Interviewer: The target is a eukaryotic dynein light chain: MNSESKPILKASDISDKLREEIFQITQQAISSNELERDMASTIKKQLDTQFGPTWHVIVGKNFGSYVTHEKGYFLYFYIGPLAFLVFKTA

The starting binder is a nanobody: QVQLVETGGGLVQAGGSLRLSCAASGNISSFNSMGWYRQAPGKQRELVAAIHSSGDTFYADSVQGRFTISRDNAKNAVYLQMNSLTPEDTAVYFCNAVRVPRGDPSDLERYWGQGTQVTVSS

The predicted pose of the binder on its target:
Amino acid sequence: MNSESKPILKASDISDKLREEIFQITQQAISSNELERDMASTIKKQLDTQFGPTWHVIVGKNFGSYVTHEKGYFLYFYIGPLAFLVFKTA
Amino acid sequence: QVQLVETGGGLVQAGGSLRLSCAASGNISSFNSMGWYRQAPGKQRELVAAIHSSGDTFYADSVQGRFTISRDNAKNAVYLQMNSLTPEDTAVYFCNAVRVPRGDPSDLERYWGQGTQVTVSS
């Protein structure tokens, strides 16, 4: 892979530091997994392990969503054709 | 100031085992997580394994089933047991710790050790 797609931010309620952490985790998940569900699983597990529970991750090309999240812990972005919805509850 | 010191690196033949240790200057229970990253020549640094203060663990797919991360609060240390090593595991291994003071993500802190070389010969 000679280059990687940069994340395109769509909506957020999150610190700059944590946003960059999630972007890095997500880029590694994309490089390591072919299936969207496996990307979601590995991102969620890394976030829970590094920053504590409870994270939720949805990966897909076309979906609607409406969620409740802990203040400061919400990020919605694209990398290439994939949308990533990442947020934390309680 | 937090200090992380790795030991246990070295040269090992393929199929062999190594155990990395990371000693922390502060109380390791104060971190949200500790873990191990590695960086091979010409490659980006990647997360290999992490352990949360609760005891929950994460492993990269490439090491799952071969590596085991553990912590010992009494010794204030984190370990990485590496079994069934292959030349592809050759890298500098860095101990890492994460703290989110008062649960505020704007205050996120990440600390690194100096790294220890692991070389797996064929």
């Amino acid at each position: 892979m000679n280059s990687e797609s940069k994340p395109i931010l769509k909506a957020s309620d999150i610190s700059d530091k944590l946003r960059e952490e999630i972007f890095q985790i997500t880029q590694q998940a994309i490089s390591s997994n072919e299936l969207e569900r496996d990307m979601a699983s590995t991102i969620k597990k890394q976030l829970d392990t590094q920053f504590g529970p409870t994270w939720h991750v949805i990966v897909g090309k076309n979906f609607g969503s409406y969620v409740t999240h802990e203040k400061g812990y919400f990020l919605y972005f694209y990398i290439g054709p994939l949308a990533f919805l990442v947020f934390k509850t309680a | 100031q937090v200090q992380l010191v790795e030991t246990g690196g070295g040269l090992v033949q393929a199929g062999g085992s190594l155990r990395l240790s990371c000693a922390a200057s502060g109380n390791i229970s104060s971190f949200n997580s500790m873990g191990w990253y590695r960086q091979a020549p010409g490659k980006q640094r990647e997360l290999v394994a992490a352990i949360h203060s609760s005891g929950d663990t994460f492993y990269a797919d490439s090491v799952q089933g071969r590596f085991t991360i553990s912590r010992d609060n009494a010794k204030n240390a984190v370990y990485l047991q590496m079994n069934s090593l292959t030349p592809e595991d050759t890298a500098v291994y860095f101990c890492n710790a994460v703290r989110v003071p008062r649960g505020d993500p704007s205050d996120l802190e990440r600390y690194w050790g100096q790294g220890t070389q692991v070389t797996v010969s064929s």

With each chain numbered sequentially, rather than by an antibody scheme, where do they meet?

Designer: Mostly on the target's helices. The binder's S33 in CDR1, framework L47, and H52 and F58 in CDR2 cover the target's stretch from K45 to G52. CDR3 reaches the target's S15, K17, L18, E21, Q50, F51 and Y73. Every structure and outcome here is a prediction, untested by experiment.

Interviewer: Taking that design as the reference, does P105->Q in CDR3 reduce binding?

Designer: No, predicted binding increases, and this mutant becomes the reference. Proline packs against the target's L18 and Y73 and bonds to S15 through its backbone, whereas glutamine has no steady contact. The binder's D107 now engages the target's S15 and K17, so removing the rigid proline may let the loop settle differently.

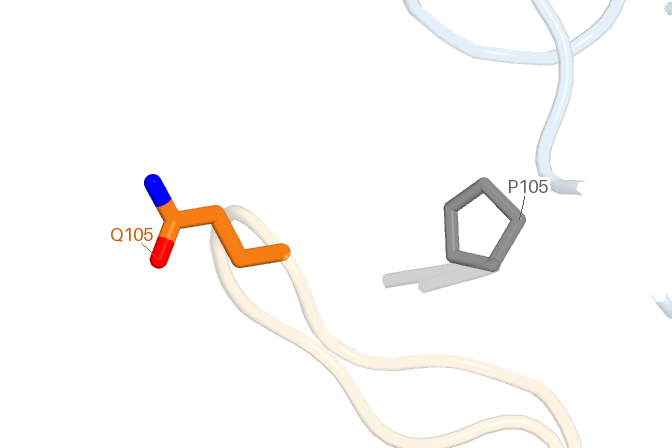
P105->Q with the old binder overlaid on the new pose, old side chain gray and new orange; target residues, blue in these close-ups, are too distant to appear. The close-ups each come from a single predicted structure, whose polar contacts are dashed; the description keeps to bonds found in a majority of the models.

Interviewer: Is F58->L + V100->A enhancing, neutral or detrimental?

Designer: Strongly detrimental in the prediction. Leucine still lies against the target's K45, Q46 and T49, and alanine in CDR3 still meets F51. Both side chains are smaller and probably bury less surface, but their effects can't be separated here.

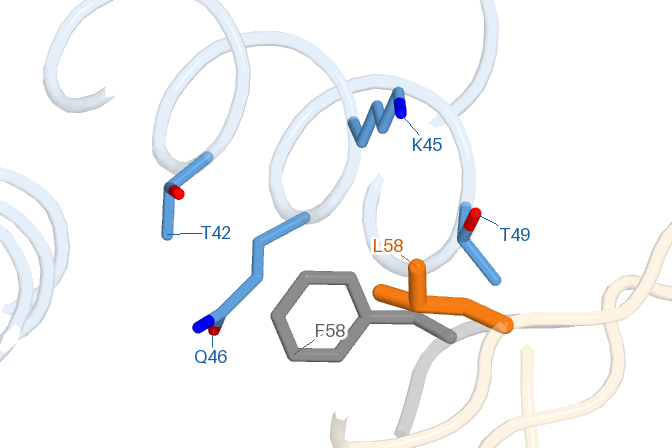
F58->L beside the target's T42, K45, Q46 and T49.

Interviewer: Does F58->I + D104->E + L108->M + R110->E hurt binding?

Designer: Yes, it is predicted to hurt badly. No reliable pose emerges, so the new contacts are unknown. The binder's R110 forms a salt bridge with the target's E21, and glutamate there could repel it, but any of the substitutions might contribute.

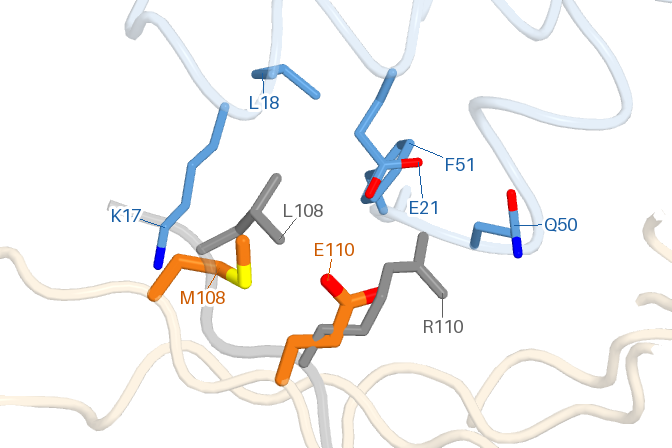
L108->M and R110->E laid onto the reference pose, near the target's K17, L18, E21, Q50 and F51.

Interviewer: How does D107->N in CDR3 compare: better, worse or equivalent?

Designer: Computed to be equivalent, so the reference stays. Aspartate hydrogen-bonds to the target's S15 and rests on K17, while asparagine only grazes K17. The binder's Q105 takes over bonding to S15, which may compensate.

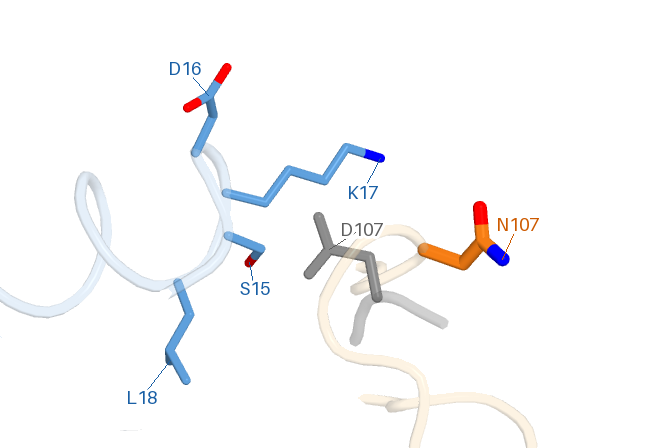
D107->N with the target's S15, D16, K17 and L18.

Interviewer: Does A50->Q + L108->F weaken binding?

Designer: No, modelled binding strengthens, and both enter the reference. In CDR2, glutamine packs against the target's T49 and Q50, which alanine hardly reaches. In CDR3, phenylalanine keeps leucine's contacts with the target's K17, L18, E21 and F51 and adds a backbone hydrogen bond to K17. The binder's D104 and Q105 also engage the target's Y73 and F51, respectively. Fuller packing may help, though neither substitution can be credited alone.

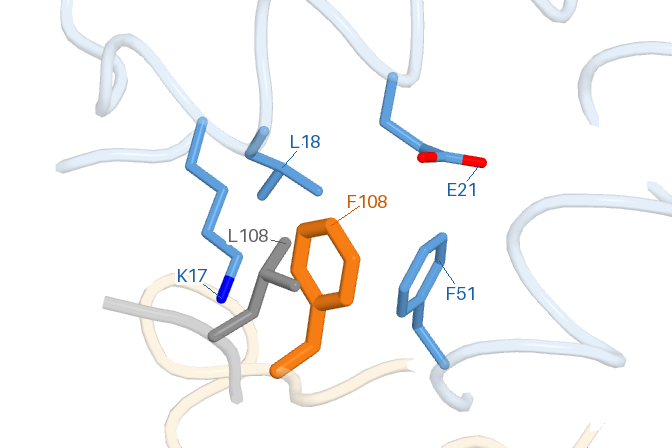
L108->F among the target's K17, L18, E21 and F51.

Interviewer: How would you classify E109->P in CDR3?

Designer: As very detrimental to predicted affinity. Either residue only brushes the target's K17, but the binder's V98 and V100 lose their packing on the target's F51. Proline restricts the backbone and lacks an amide hydrogen, so it may distort the loop.

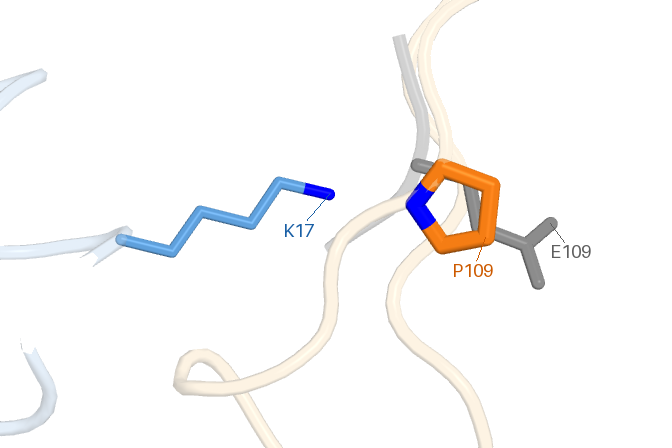
E109->P near the target's K17.

Interviewer: Is F108->T harmful?

Designer: Yes, the predicted loss is large. Threonine retains the backbone bond to the target's K17 and touches F51, but no longer packs against K17, L18 or E21. A short, polar side chain seems unable to cover this patch of nonpolar rings and side-chain carbons.

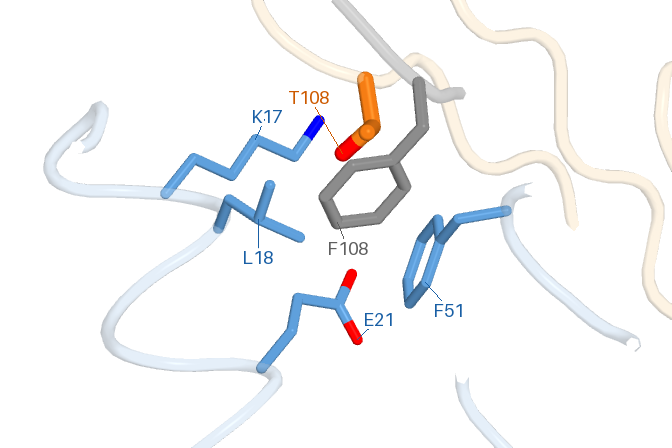
F108->T facing the target's K17, L18, E21 and F51.

Interviewer: Better, worse or equivalent with V100->L + S106->G?

Designer: Equivalent by prediction, and neither is kept for now. Leucine sits on the target's F51 as valine does, and glycine gives up serine's glancing contacts around the target's S15 and Y73. The binder's N32 gains contacts with the target's Q50 and F51 while its D104 and Q105 lose theirs, perhaps an even trade.

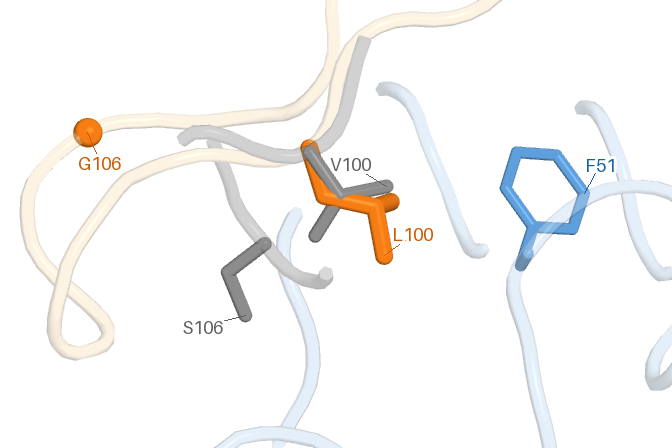
V100->L and S106->G with the target's F51, the old binder overlaid on the new pose.

Interviewer: Does S106->G alone reduce binding?

Designer: No, computed binding holds, and the reference stands. Glycine's backbone bonds to the target's S15, while the binder's Q105 shifts from the target's F51 to K71. The serine side chain appears dispensable.

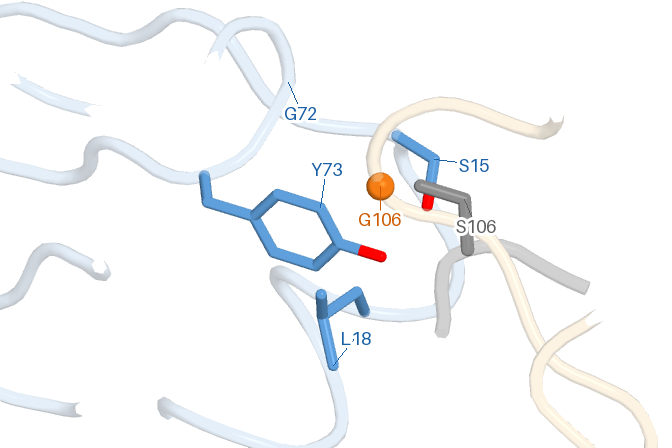
S106->G near the target's S15, L18, G72 and Y73.

Interviewer: Which category fits I51->T + D56->T + T57->L + D104->V?

Designer: Detrimental, the prediction says. The CDR2 positions only skim the target around T49, before and after. Valine cannot make aspartate's hydrogen bond to the target's Y73, but other mutants lose that bond without penalty, so the contacts leave this result unexplained.

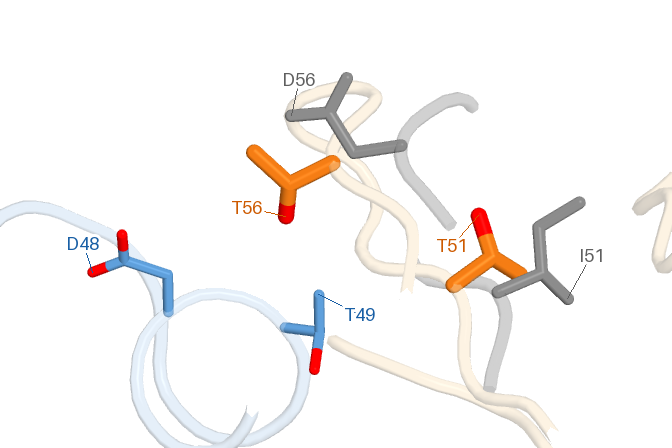
I51->T and D56->T beside the target's D48 and T49.

Interviewer: Does V100->L by itself hurt?

Designer: No, predicted binding is essentially unchanged, as is the reference. Both aliphatic side chains pack against the target's F51, which apparently accepts either. The binder's D104 and Q105 lose contacts, while its D107 and E109 pick up the target's K17.

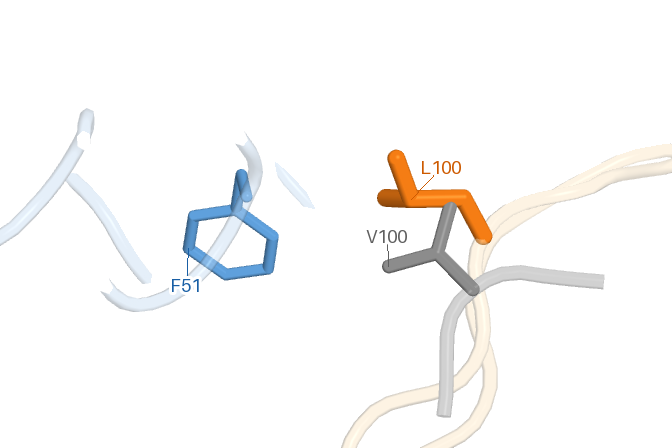
V100->L against the target's F51.

Interviewer: How do you rate S33->T + F108->Y?

Designer: A much worse binder in the model. Threonine keeps serine's bond to the backbone of the target's Q50 and adds one to T49. Tyrosine keeps the ring's packing and bonds to the target's E21, though the binder's V100 leaves F51. Burying a hydroxyl or crowding CDR1 could be costly, but the cause is unresolved. Extra hydrogen bonds don't guarantee improvement.

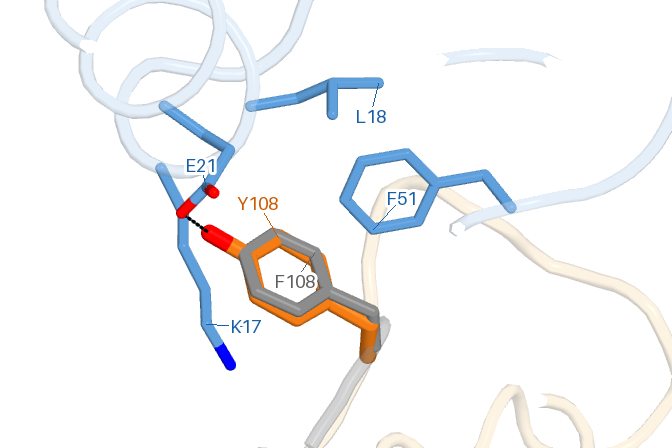
F108->Y with the target's K17, L18, E21 and F51.

Interviewer: Does F58->L + F108->V lower affinity?

Designer: Yes, predicted affinity falls. Leucine retains the contacts with the target's K45, Q46 and T49. Valine reaches L18 and F51 but loses K17, backbone bond included, and E21. Both replace a broad ring with something smaller, so either may be responsible.

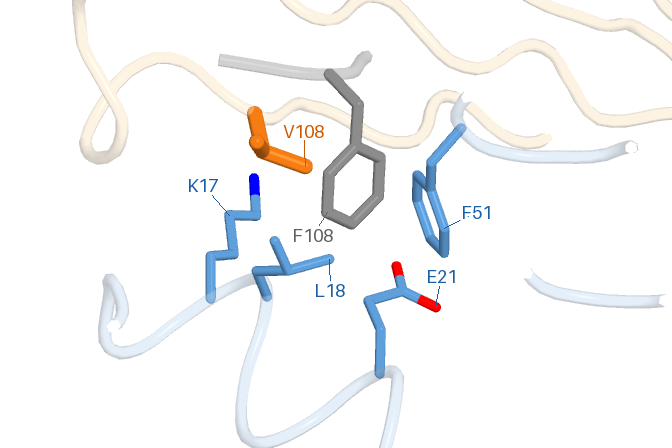
F108->V beside the target's K17, L18, E21 and F51.

Interviewer: Enhancing, neutral or detrimental for S33->D + D104->S + S106->G + E109->T?

Designer: Severely detrimental, as modelled. Aspartate loses serine's hydrogen bond to the backbone of the target's Q50, plausibly because it cannot donate one. Position 104 loses its bond to the target's Y73, glycine's backbone bonds to S15 and Y73, and position 109 remains peripheral. S106->G is tolerated alone, which points toward the others or their combination.

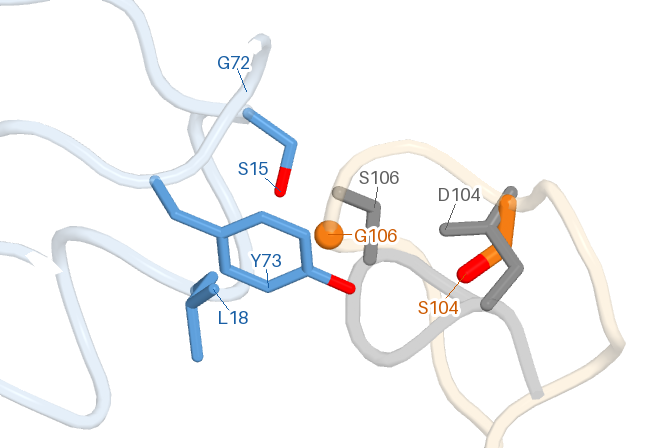
D104->S and S106->G near the target's S15, L18, G72 and Y73.

Interviewer: Does F58->Q impair binding?

Designer: Yes, sharply, according to the prediction. Glutamine still contacts the target's K45 and Q46 but loses T49. This substitution is isolated, and it suggests that a broad hydrophobic face suits the exposed side-chain carbons of this helix better than a polar amide does.

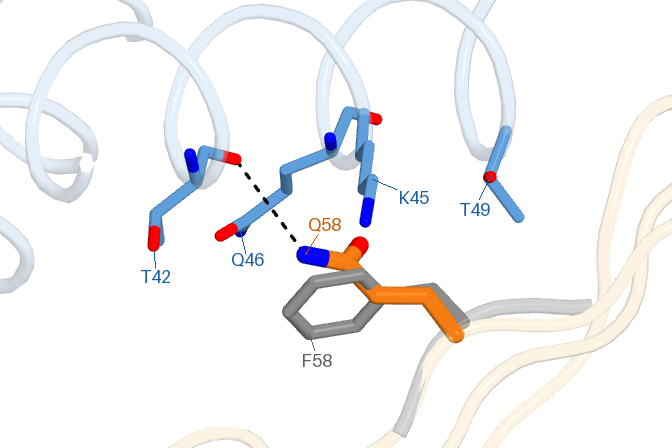
F58->Q alongside the target's T42, K45, Q46 and T49.

Interviewer: What is the verdict on S33->R + F58->V + D104->G + R110->Y?

Designer: Predicted to be a far worse binder, with no dependable pose to inspect. Arginine may be too bulky where serine meets the target's Q50, and valine removes the ring over K45, Q46 and T49. The binder's side chains that bond to the target's Y73 and E21 go too, so no single cause stands out.

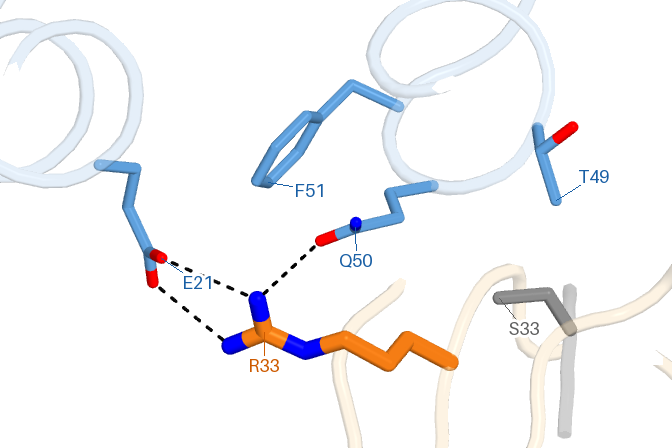
S33->R near the target's E21, T49, Q50 and F51.

Interviewer: Does Q50->A + V100->L + S106->G + R110->F reduce binding?

Designer: No, it increases predicted binding, and this mutant becomes the reference. Phenylalanine trades arginine's salt bridge to the target's E21 and bond to Q50 for packing on E21 and F51. Alanine largely withdraws from the target's T49 and Q50, while the binder's L47 and N32 gain contacts with that Q50. Leucine stays on the target's F51, and glycine has no steady partner. Those two are neutral as a pair, so the gain may come from the new ring, the return to alanine, or the combination.

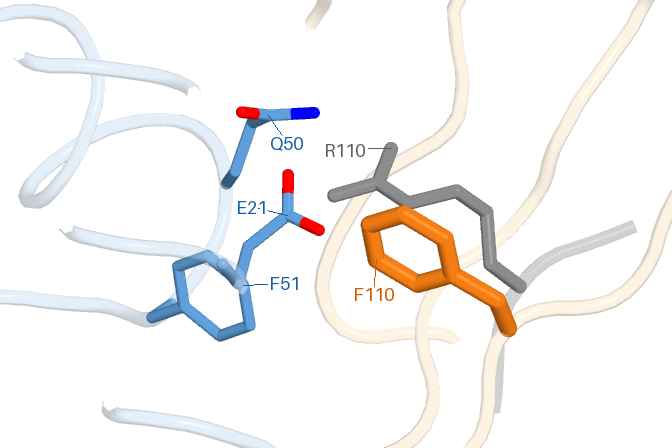
R110->F with the target's E21, Q50 and F51.

Interviewer: How would you class I51->Y + F108->D?

Designer: Highly detrimental in the prediction. Tyrosine in CDR2 loses isoleucine's faint touch on the target's T49. Aspartate bonds to the target's S15 but abandons K17, L18 and F51. A short, charged side chain probably suits that patch poorly, echoing threonine, although I51->Y may also contribute.

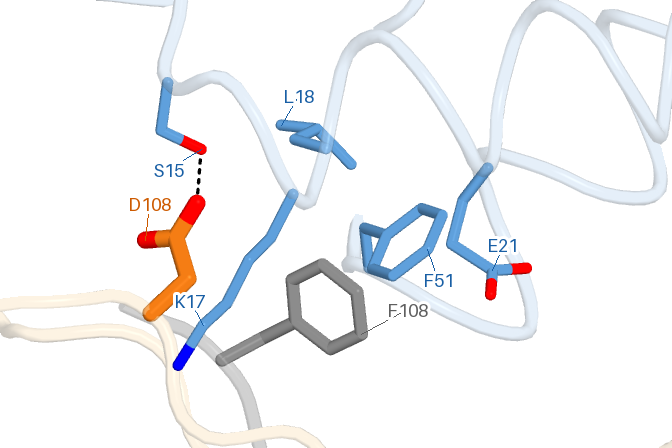
F108->D near the target's S15, K17, L18, E21 and F51.

Interviewer: Does F108->L hurt binding?

Designer: No, modelled binding is about the same, so phenylalanine stays. Leucine keeps the backbone bond to the target's K17 and packs on K17, L18, E21 and F51. In this background, hydrophobic bulk and reach seem to matter more than aromaticity.

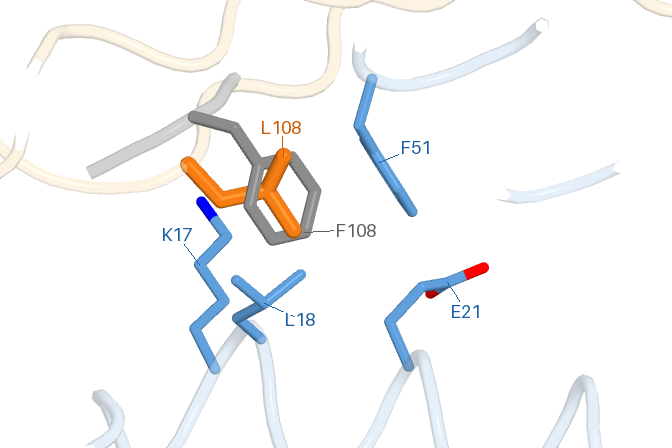
F108->L among the target's K17, L18, E21 and F51.

Interviewer: Which design comes out best overall?

Designer: The one carrying V100->L + P105->Q + S106->G + L108->F + R110->F, all in CDR3. It is predicted to bind far better than the start, with a confidently modelled interface.

Its sequence is: QVQLVETGGGLVQAGGSLRLSCAASGNISSFNSMGWYRQAPGKQRELVAAIHSSGDTFYADSVQGRFTISRDNAKNAVYLQMNSLTPEDTAVYFCNAVRLPRGDQGDFEFYWGQGTQVTVSS

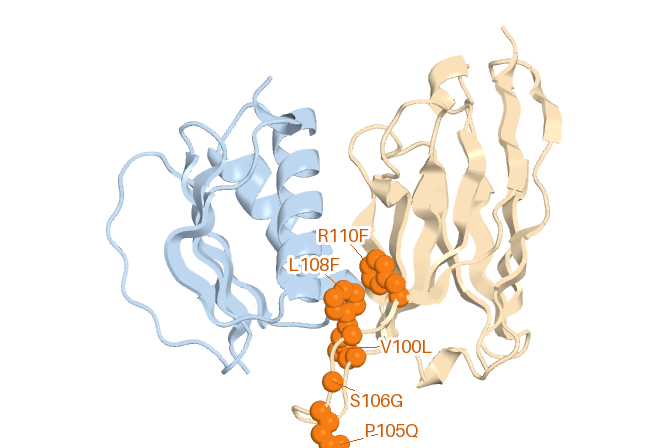
The final complex, with the target pale blue, the binder pale orange and side chains that differ from the start as orange spheres.

Interviewer: What does this target want from a binder?

Designer: The predictions favor hydrophobic coverage of two patches. Around the target's F51, the binder places V98, L100, F108 and F110, with F108 extending over K17 and L18. Position 108 suits phenylalanine or leucine, and 100 accepts valine or leucine. Position 110 need not form a salt bridge, though phenylalanine's own benefit isn't isolated. On the target's T42, K45, Q46 and T49, phenylalanine at binder position 58 is favored, and every mutant replacing it fares worse.

Hydrogen bonds border these patches. The binder's N32, S33 and framework Y37 bond to the target's Q50, and its D107 and E109 meet the target's S15 and K17. Serine is the safest choice at 33, although its replacements all come with other changes. The predictions disfavor short or polar side chains at 108, glutamine at 58 and proline at 109, and they prefer glutamine to proline at 105.